A helical minibinder on the Cas2 protein of Candidatus Lokiarchaeota

The starting design is a 73-residue minibinder that lays two helices across one face of its target, the CRISPR-associated endoribonuclease Cas2 from a Candidatus Lokiarchaeota archaeon. Cas2 proteins are best known for helping CRISPR systems store fragments of foreign DNA. Everything said here about structure and binding is computed, not measured.

Target sequence: MFIITYDISNEKRLKNIAKICESYLIRVQKSVFEGDLTKSQLHILQEKLTKTMDKEEDSIIIYFVARASFKRKKAYGKNVEDPYLII
Starting binder sequence: MIEEYKRILELISESYDAVLEFHDVAMKTAYEKGESKEVRIAIMRFAGESMVSLYLLGSLVQEALEEEIAREN

The predicted pose of the binder on its target:
């Protein structure tokens, strides 16, 4: 299981980085994503992020979590449906 | 021990959510105050390392809870 956090200084790059992360991982906060990745997916994700980011202005940190049996809520969004609303 | 483990998992989950909120608020504040990249990286590292630790601990306690449930059934 992986956790990605980022700090992107430009709005265009921010949108692109977020889209890349959404293709592989689940957003759990504004700039925080988590989920499982194969080695191949991790490699592709890293290449796409590196290609898009500005190494001097931006920061992206990827964490590996060795045990992922923790069962917690993973949804994010301040305007996501009220948890009382049934589908 | 089942109820104790469940309470600990709730506290770990609440702590994880608090770290996520801390990260969001602290990063927004740092941008608004014009804080350095060094300060923003420090915020990111604290939040990320805290989330990793809480996730690992939550996983260990989750496994202990499941073992305890199995023993009582």
């Amino acid at each position: 299981m992986f956790i990605i956090t980022y700090d992107i200084s430009n709005e265009k790059r921010l949108k692109n980085i977020a889209k890349i992360c959404e293709s592989y991982l689940i957003r759990v906060q504004k700039s925080v994503f988590e989920g499982d990745l194969t080695k191949s997916q991790l490699h592709i994700l890293q290449e796409k992020l590196t290609k898009t980011m500005d190494k001097e202005e931006d920061s992206i940190i990827i964490y590996f979590v060795a045990r992922a049996s923790f069962k917690r809520k993973k949804a994010y969004g301040k305007n996501v449906e009220d948890p009382y609303l049934i589908i | 021990m089942i109820e104790e483990y469940k309470r600990i998992l709730e506290l770990i989950s609440e702590s994880y959510d608090a770290v996520l909120e801390f990260h969001d608020v602290a990063m927004k504040t740092a941008y608004e105050k014009g804080e350095s990249k060094e300060v923003r990286i420090a915020i990111m590292r604290f939040a990320g390392e805290s989330m990793v630790s809480l996730y690992l601990l939550g996983s260990l306690v989750q496994e202990a809870l499941e073992e305890e449930i199995a023993r009582e059934n």

The face in question combines the edges and surfaces of several target strands with the loops beside them. Its middle is greasy, with target residues I3, V32, Y63 and V65. Around that lie charged groups: D7 and E34 on the acidic side, R67, K71 and R72 on the basic side. The binder's first helix places L9 and I12 against target F70, Y16 and D17 near R72, L20 over V28, Q29 and V32, and Y31 beside D7. Its second helix runs K37 and R40 past the acidic end, M44, M51, V52 and Y55 over the greasy middle, and S59, Q62, E63 and E66 along the loop from R67 to K71. A substitution is carried forward only if the resulting design is predicted to bind better than the current lead, which at the outset is the starting design.

The first design combines H23S, Y31K and G48A. In the binder, H23 rests on target V32, Y31 hydrogen-bonds to D7 and lies against it, and G48 only grazes Y63. When the three substitutions are introduced into the current lead, predicted binding to the target is weakened. S23 has no lasting contact, K31 forms a salt bridge with D7, and A48 now sits against Y63. The loss of the histidine's contact with V32 may contribute, but the three changes cannot be separated.

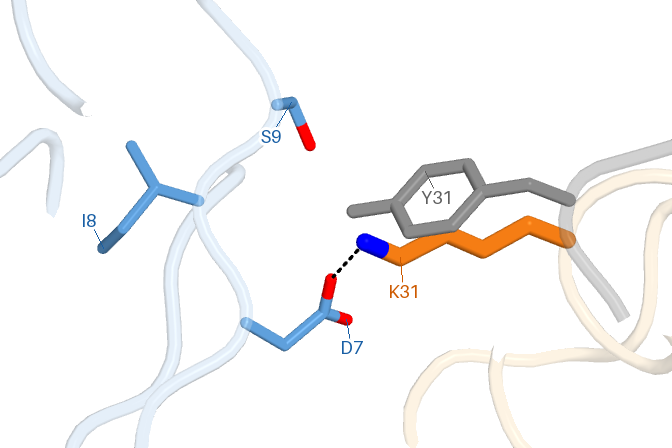
Close-up of Y31K, with target residues D7, I8 and S9. In every panel, a dashed line is a polar contact in that particular model; the discussion ignores those that don't recur across predictions.

Next comes S59A, in the second helix. The binder's S59 side chain hydrogen-bonds to the backbone of target R67, S69 and F70, its own backbone bonds to S69, and it nestles against all three residues. Due to S59A, the modelled interaction is undermined. A59 merely brushes S69, and nearby contacts from L9, Y55 and Q62 thin out as well. The likely reason is that alanine has no hydroxyl with which to hydrogen-bond to the loop.

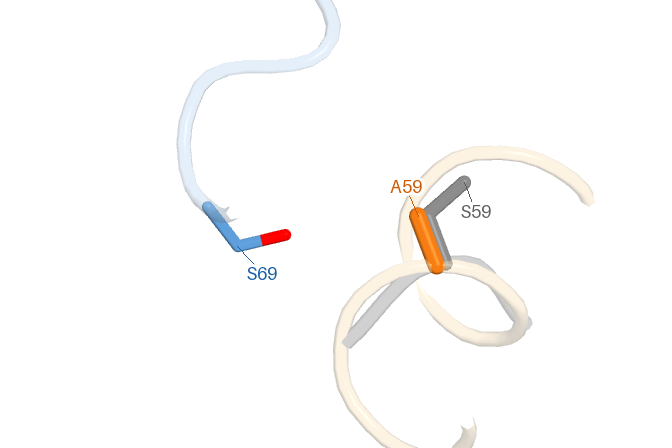
Close-up of S59A, with target residue S69.

M51F changes a residue in the middle of the second helix, where M51 lies against target I3 and V32. After M51F, the binder is predicted to hold on to the target more loosely than the current lead does. F51 still reaches I3 and V32, and Y55 even gains a hydrogen bond to E34, but D24, S59 and Q62 each lose a contact. Perhaps the stiff aromatic ring suits this spot less well than the flexible methionine.

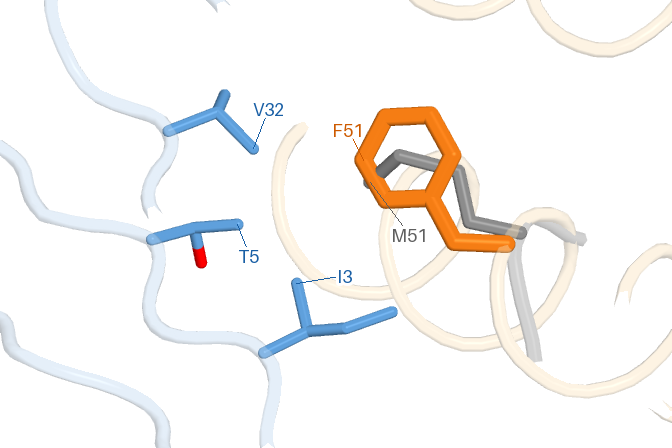
Close-up of M51F, with target residues I3, T5 and V32.

L9W enlarges a greasy side chain near the start of the first helix, where L9 rests on target F70. The predicted summary for L9W is a setback. W9 stays against F70, while farther away K37 loses its hydrogen bond to the backbone of D58 and Q62 lets go of S69. Since the direct contact survives, the contacts explain little; the extra bulk of tryptophan may simply fit less comfortably.

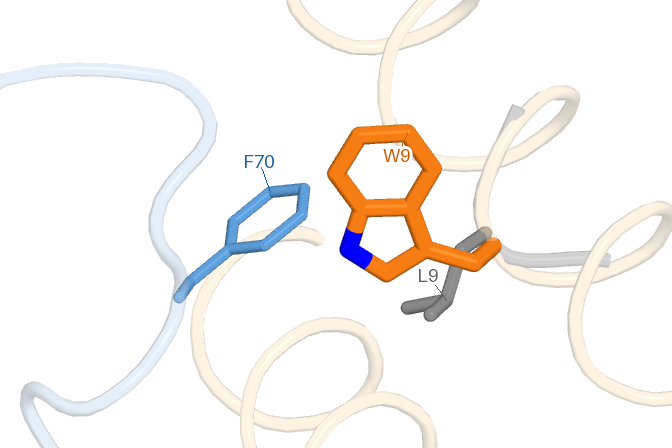
Close-up of L9W, with target residue F70.

Y16F removes a single hydroxyl from the first helix. Y16 hydrogen-bonds to target E34 and lies against R72. The interface score for Y16F against the target is predicted to be about equal to that of the current lead, so the lead stays as it is. F16 keeps its place on R72, and the binder's Y55 picks up a hydrogen bond to E34. That replacement may offset the lost one, along with small losses at L20, D24 and V52.

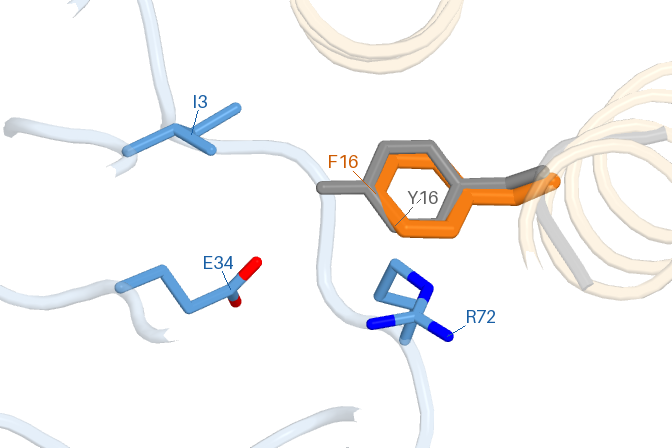
Close-up of Y16F, with target residues I3, E34 and R72.

L60T replaces a greasy residue with a polar one in the second helix, where L60 lies against target R67. Under L60T, predicted affinity for the target goes up, and T60 becomes part of the current lead. T60 hydrogen-bonds to R67, and K37 gains a hydrogen bond to the backbone of K55, although D24 and S59 each give up a contact. A polar threonine is probably a better companion for a charged arginine than leucine is.

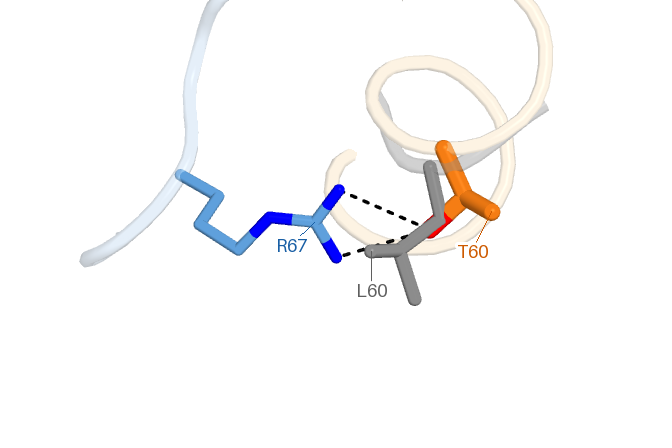
Close-up of L60T, with target residue R67.

L56E alters a residue one helical turn before T60. L56 also lies against target R67. When L56E is introduced into the current lead, predicted binding to the target is improved, and E56 is carried forward. The glutamate just skims V65, A66 and R67, while the backbone of the binder's M44 gains a hydrogen bond to Y63. With so little direct contact the gain is only partly explained, though a negative charge near R67 is plausibly favorable.

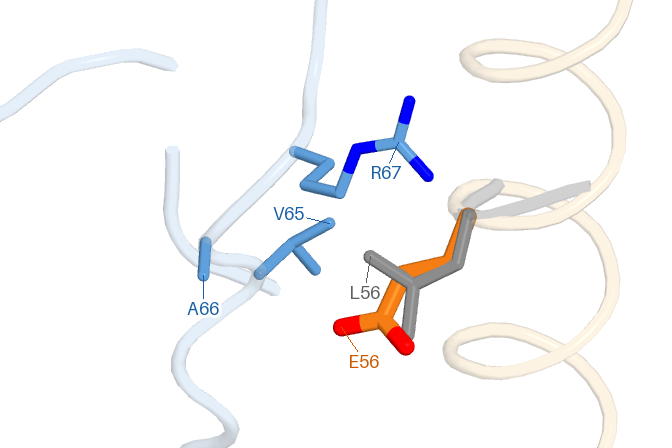
Close-up of L56E, with target residues V65, A66 and R67.

The next design brings together L9T, Y55T and S59L. In the current lead, L9 rests on target F70, Y55 spreads over M1, V65, A68, F70 and R72 with a hydrogen bond to E34, and S59 holds the R67 to F70 loop through hydrogen bonds. Due to this trio, the predicted interaction is badly undermined. T9 loses the target, T55 keeps only M1 and V65, and L59 touches only R67. The whole binder shifts, and I12, Y16 and D17 drop their contacts with F70 and R72. Losing greasy surface and hydrogen bonds together is a reasonable explanation, with no way to divide the blame.

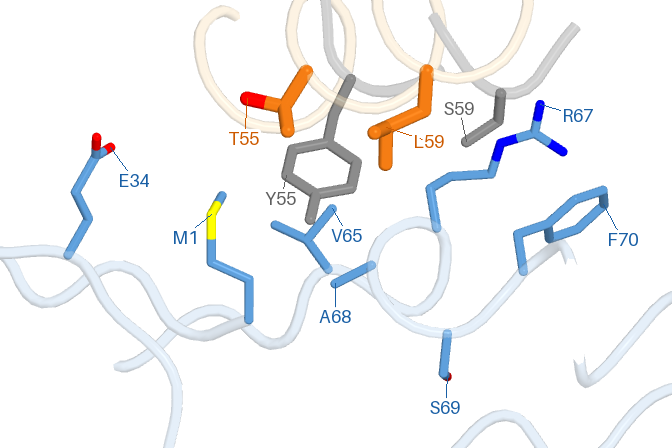
Close-up of Y55T and S59L, with target residues M1, E34, V65, R67, A68, S69 and F70.

Another trio follows: Y31R, K37R and R45E. Y31 hydrogen-bonds to target D7, K37 hydrogen-bonds to the backbone of K55, E56 and D58, and R45 only grazes I61 and Y63. After these substitutions, the binder is predicted to hold on to the target more tightly than the current lead does, and all three are carried forward. R31 makes a salt bridge with D7 and a hydrogen bond to S9. R37 keeps the backbone bonds and adds one to the target's own S59, while E45 grazes the same residues as before. H23 and D24 also gain contacts. Positive charge beside an acidic patch is the likely benefit, though no single change can claim it.

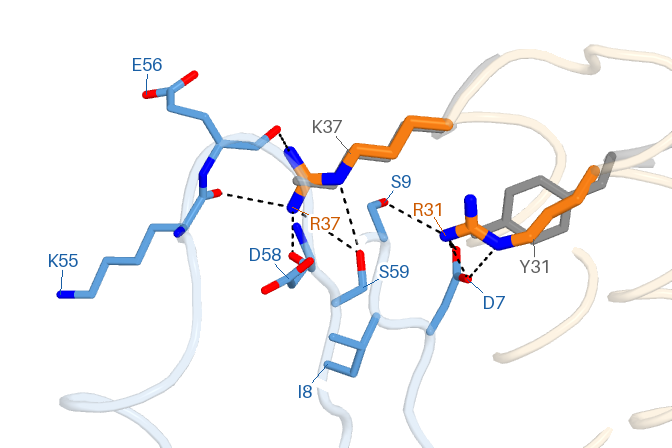
Close-up of Y31R and K37R, with target residues D7, I8, S9, K55, E56, D58 and S59.

L9I, R37Y and S59I are then tried together. They affect the leucine on target F70, the new arginine bonded to the backbone of K55, E56 and D58, and the serine bonded to the R67 to F70 loop. The predicted summary for the combination is a large setback. The model no longer settles on a trustworthy placement, so there are no new contacts to read. Isoleucine at 59 cannot make the serine's side-chain hydrogen bonds and tyrosine at 37 lacks arginine's charge, either of which could matter.

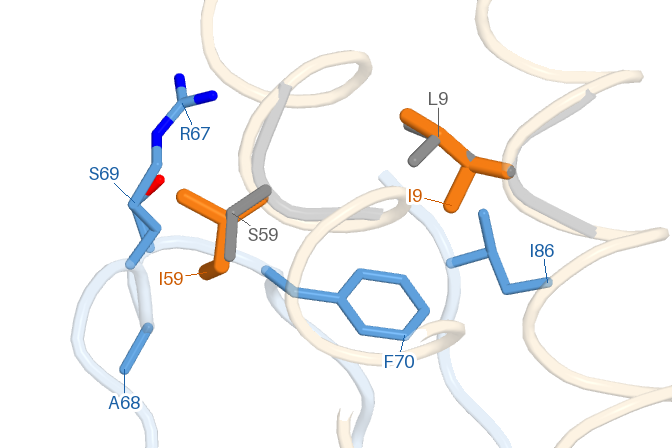
Close-up of L9I and S59I, with target residues R67, A68, S69, F70 and I86.

The design after that joins E45K, M51Q and E56D, all in the second helix. E45 grazes target I61 and Y63, M51 covers I3 and V32, and in the current lead E56 hydrogen-bonds to the backbone of A66. The interface score for this design against the target is likely far worse than that of the current lead. Again no dependable placement emerges. Putting a polar glutamine over the greasy pair I3 and V32 is one plausible cause, but the three substitutions are not isolated.

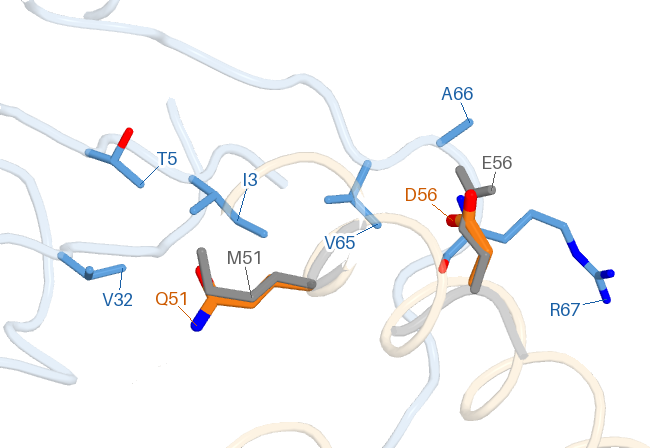
Close-up of M51Q and E56D, with target residues I3, T5, V32, V65, A66 and R67.

E21L, E49Q and V52K come next. E21 grazes target Q29, E49 grazes Y63, and V52 lies on Y63 and V65. Under these three substitutions, predicted affinity for the target goes down. L21 changes little and Q49 settles more firmly on Y63. K52 keeps both of the valine's partners and adds a hydrogen bond to the backbone of F64. D24, R31 and Q62 each lose a contact. The direct contacts therefore do not account for the result; a cost for placing lysine's charge in a greasy area is possible but unproven.

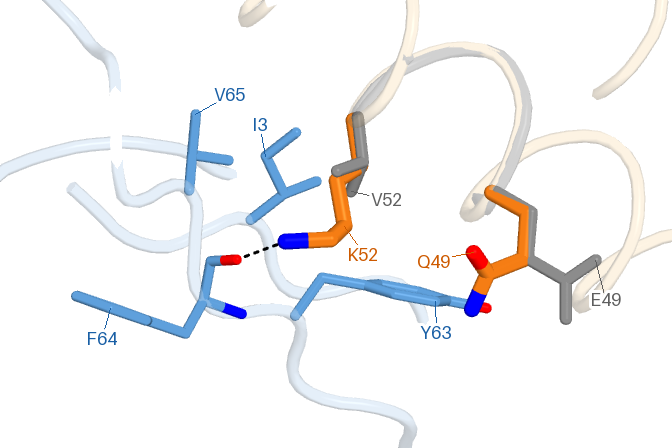
Close-up of E49Q and V52K, with target residues I3, Y63, F64 and V65.

S13T adds one methyl group to the first helix, at a position that only skims target F70 and R72. When S13T is introduced into the current lead, predicted binding to the target is left essentially unchanged, and serine stays. T13 lies more definitely against R72, while R31 loses its packing contact with S9. The change in size is small and the polar character is kept, which fits the flat result.

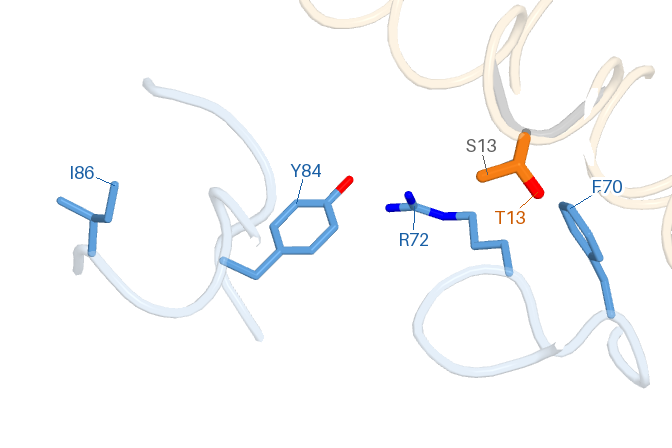
Close-up of S13T, with target residues F70, R72, Y84 and I86.

E10L swaps a charged residue for a greasy one in the first helix. E10 has no lasting contact with the target. Due to E10L, the predicted interaction is undisturbed, and the glutamate is kept. L10 makes no lasting contact either, so there is probably little at this position for the target to respond to.

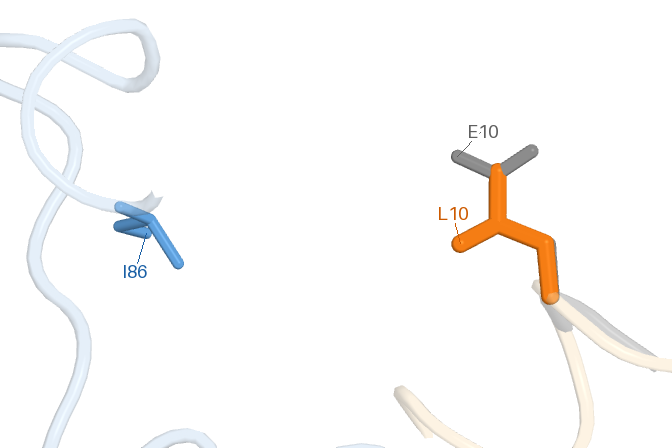
Close-up of E10L, with target residue I86.

R31P returns to the end of the first helix, where R31 now forms a salt bridge with target D7 and a hydrogen bond to S9. After R31P, the binder is predicted to hold on to the target far more loosely than the current lead does. No reliable placement is found. Proline carries no charge to pair with D7 and also tends to disrupt helices, so either effect could be responsible.

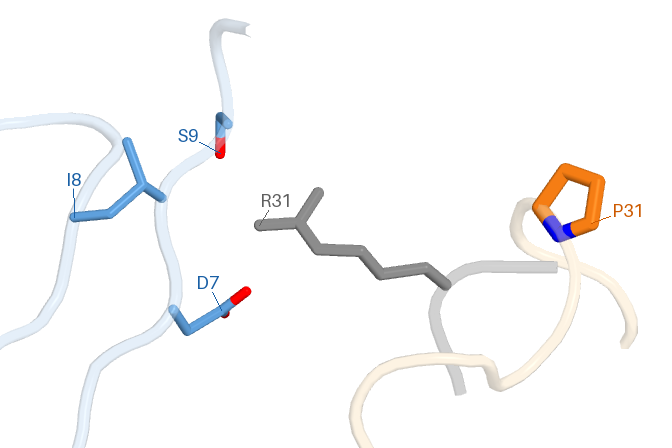
Close-up of R31P, with target residues D7, I8 and S9.

S59Y, L65M and E66Q are combined next, toward the end of the second helix. S59 bonds to the target loop, L65 has no lasting contact, and E66 forms a salt bridge with K71. The predicted summary for this design is a large setback. Y59 still lies against R67 and S69 but without the hydrogen bonds, M65 remains out of contact, and Q66 loses K71. T60 and E56 also lose their hydrogen bonds. The missing bonds and charge pair offer a sensible explanation, shared among the substitutions.

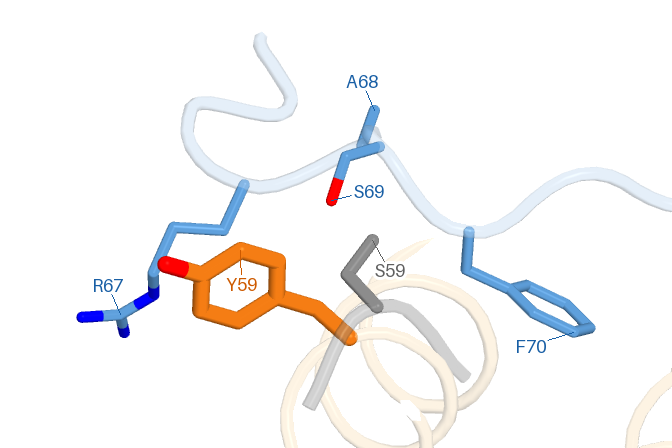
Close-up of S59Y, with target residues R67, A68, S69 and F70.

The following design carries L20D, D24S and E66Q. L20 lies over target V28, Q29 and V32, D24 pairs with K30 through a salt bridge, and E66 does the same with K71. The interface score for this trio against the target is likely far worse than that of the current lead. D20 keeps only its backbone hydrogen bond to Q29, S24 grazes Q29, and Q66 touches nothing steadily. The design gives up greasy packing and two charge pairs at once, a likely but undivided cause.

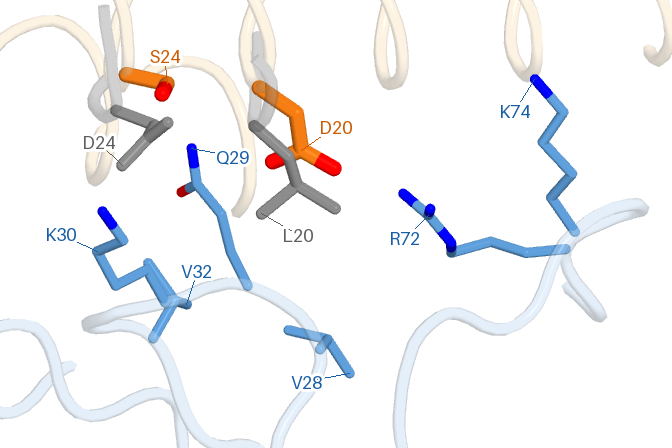
Close-up of L20D and D24S, with target residues V28, Q29, K30, V32, R72 and K74.

E45K reappears, now alongside G58R and L65S. E45 grazes target I61 and Y63, G58 grazes F70, and L65 has no lasting contact. Under this combination, predicted affinity for the target goes down sharply. K45 finds a new partner, packing against Y84 and hydrogen-bonding to it, but the binder shifts, and L9, I12 and Y16 leave F70 and R72. R58 and S65 make no steady contact. A bulky, charged arginine in place of glycine may not be tolerated, though the cause remains uncertain.

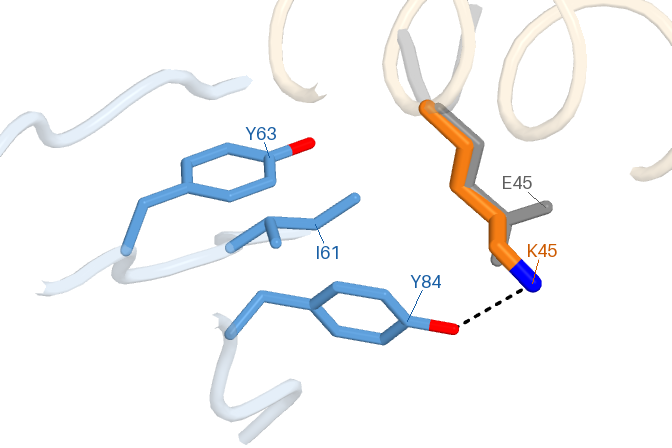
Close-up of E45K, with target residues I61, Y63 and Y84.

D17E lengthens an acidic side chain in the first helix, where D17 forms a salt bridge with target R72. When D17E is introduced into the current lead, predicted binding to the target is left essentially unchanged. E17 keeps the salt bridge, and the only contact lost is between the binder's S59 and F70. The two acids carry the same charge, which probably explains why either one serves.

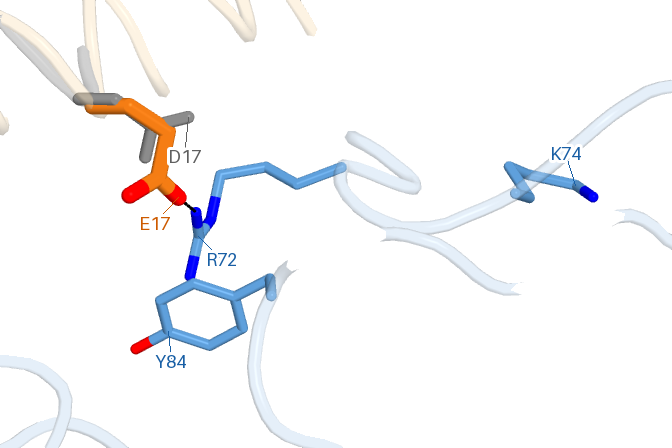
Close-up of D17E, with target residues R72, K74 and Y84.

The best design is therefore the starting binder with Y31R, K37R, R45E, L56E and L60T, and it is predicted to bind far better than the start.

Final binder sequence: MIEEYKRILELISESYDAVLEFHDVAMKTAREKGESREVRIAIMEFAGESMVSLYELGSTVQEALEEEIAREN

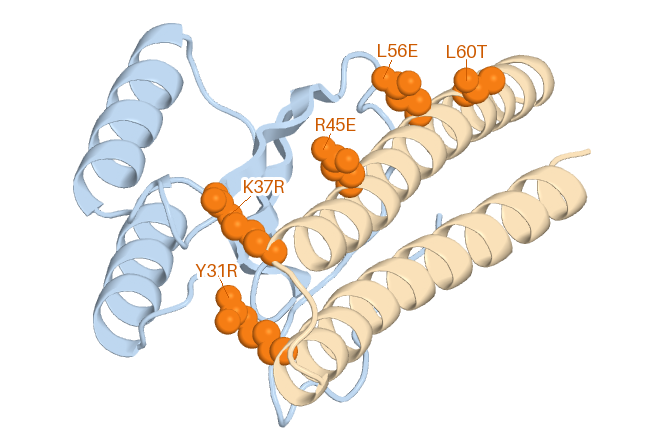
The whole final complex, with the target in pale blue, the binder in pale orange and the side chains that differ from the start as orange spheres.

Taken together, the predictions favor a binder that matches each part of this Cas2 surface in kind. Over the greasy middle they favor greasy side chains: L20 on target V28 and V32, M51 on I3 and V32, V52 on Y63 and V65, and Y55 across M1, V65 and F70. M51F alone is predicted to be worse, so size or shape seems to count there as well as greasiness. L9 on F70 looks similar, since tryptophan alone does worse, while threonine and isoleucine appear only in failing combinations.

Along the target loop from R67 to K71, the predictions favor small and polar groups that can hydrogen-bond. Binder position 59 is the clearest case: alanine alone weakens the design, and leucine, isoleucine and tyrosine all occur in combinations that fare far worse. Near R67, T60 and E56 each improve on leucine by themselves. Acids suit the basic residues: D17 or E17 for R72, and probably E66 for K71, although E66Q is never tested alone.

At the acidic end, near target D7 and the backbone of K55 to D58, the predictions favor arginine at 31 and 37, with the caution that these arrived together with R45E. Proline at 31 is best avoided. So, more tentatively, are polar replacements at 20 and 51, and lysine at 45, which appears only in combinations that do far worse. Positions 10, 13 and 16 tolerate the single changes tried, which makes them reasonable places to adjust other properties of the binder.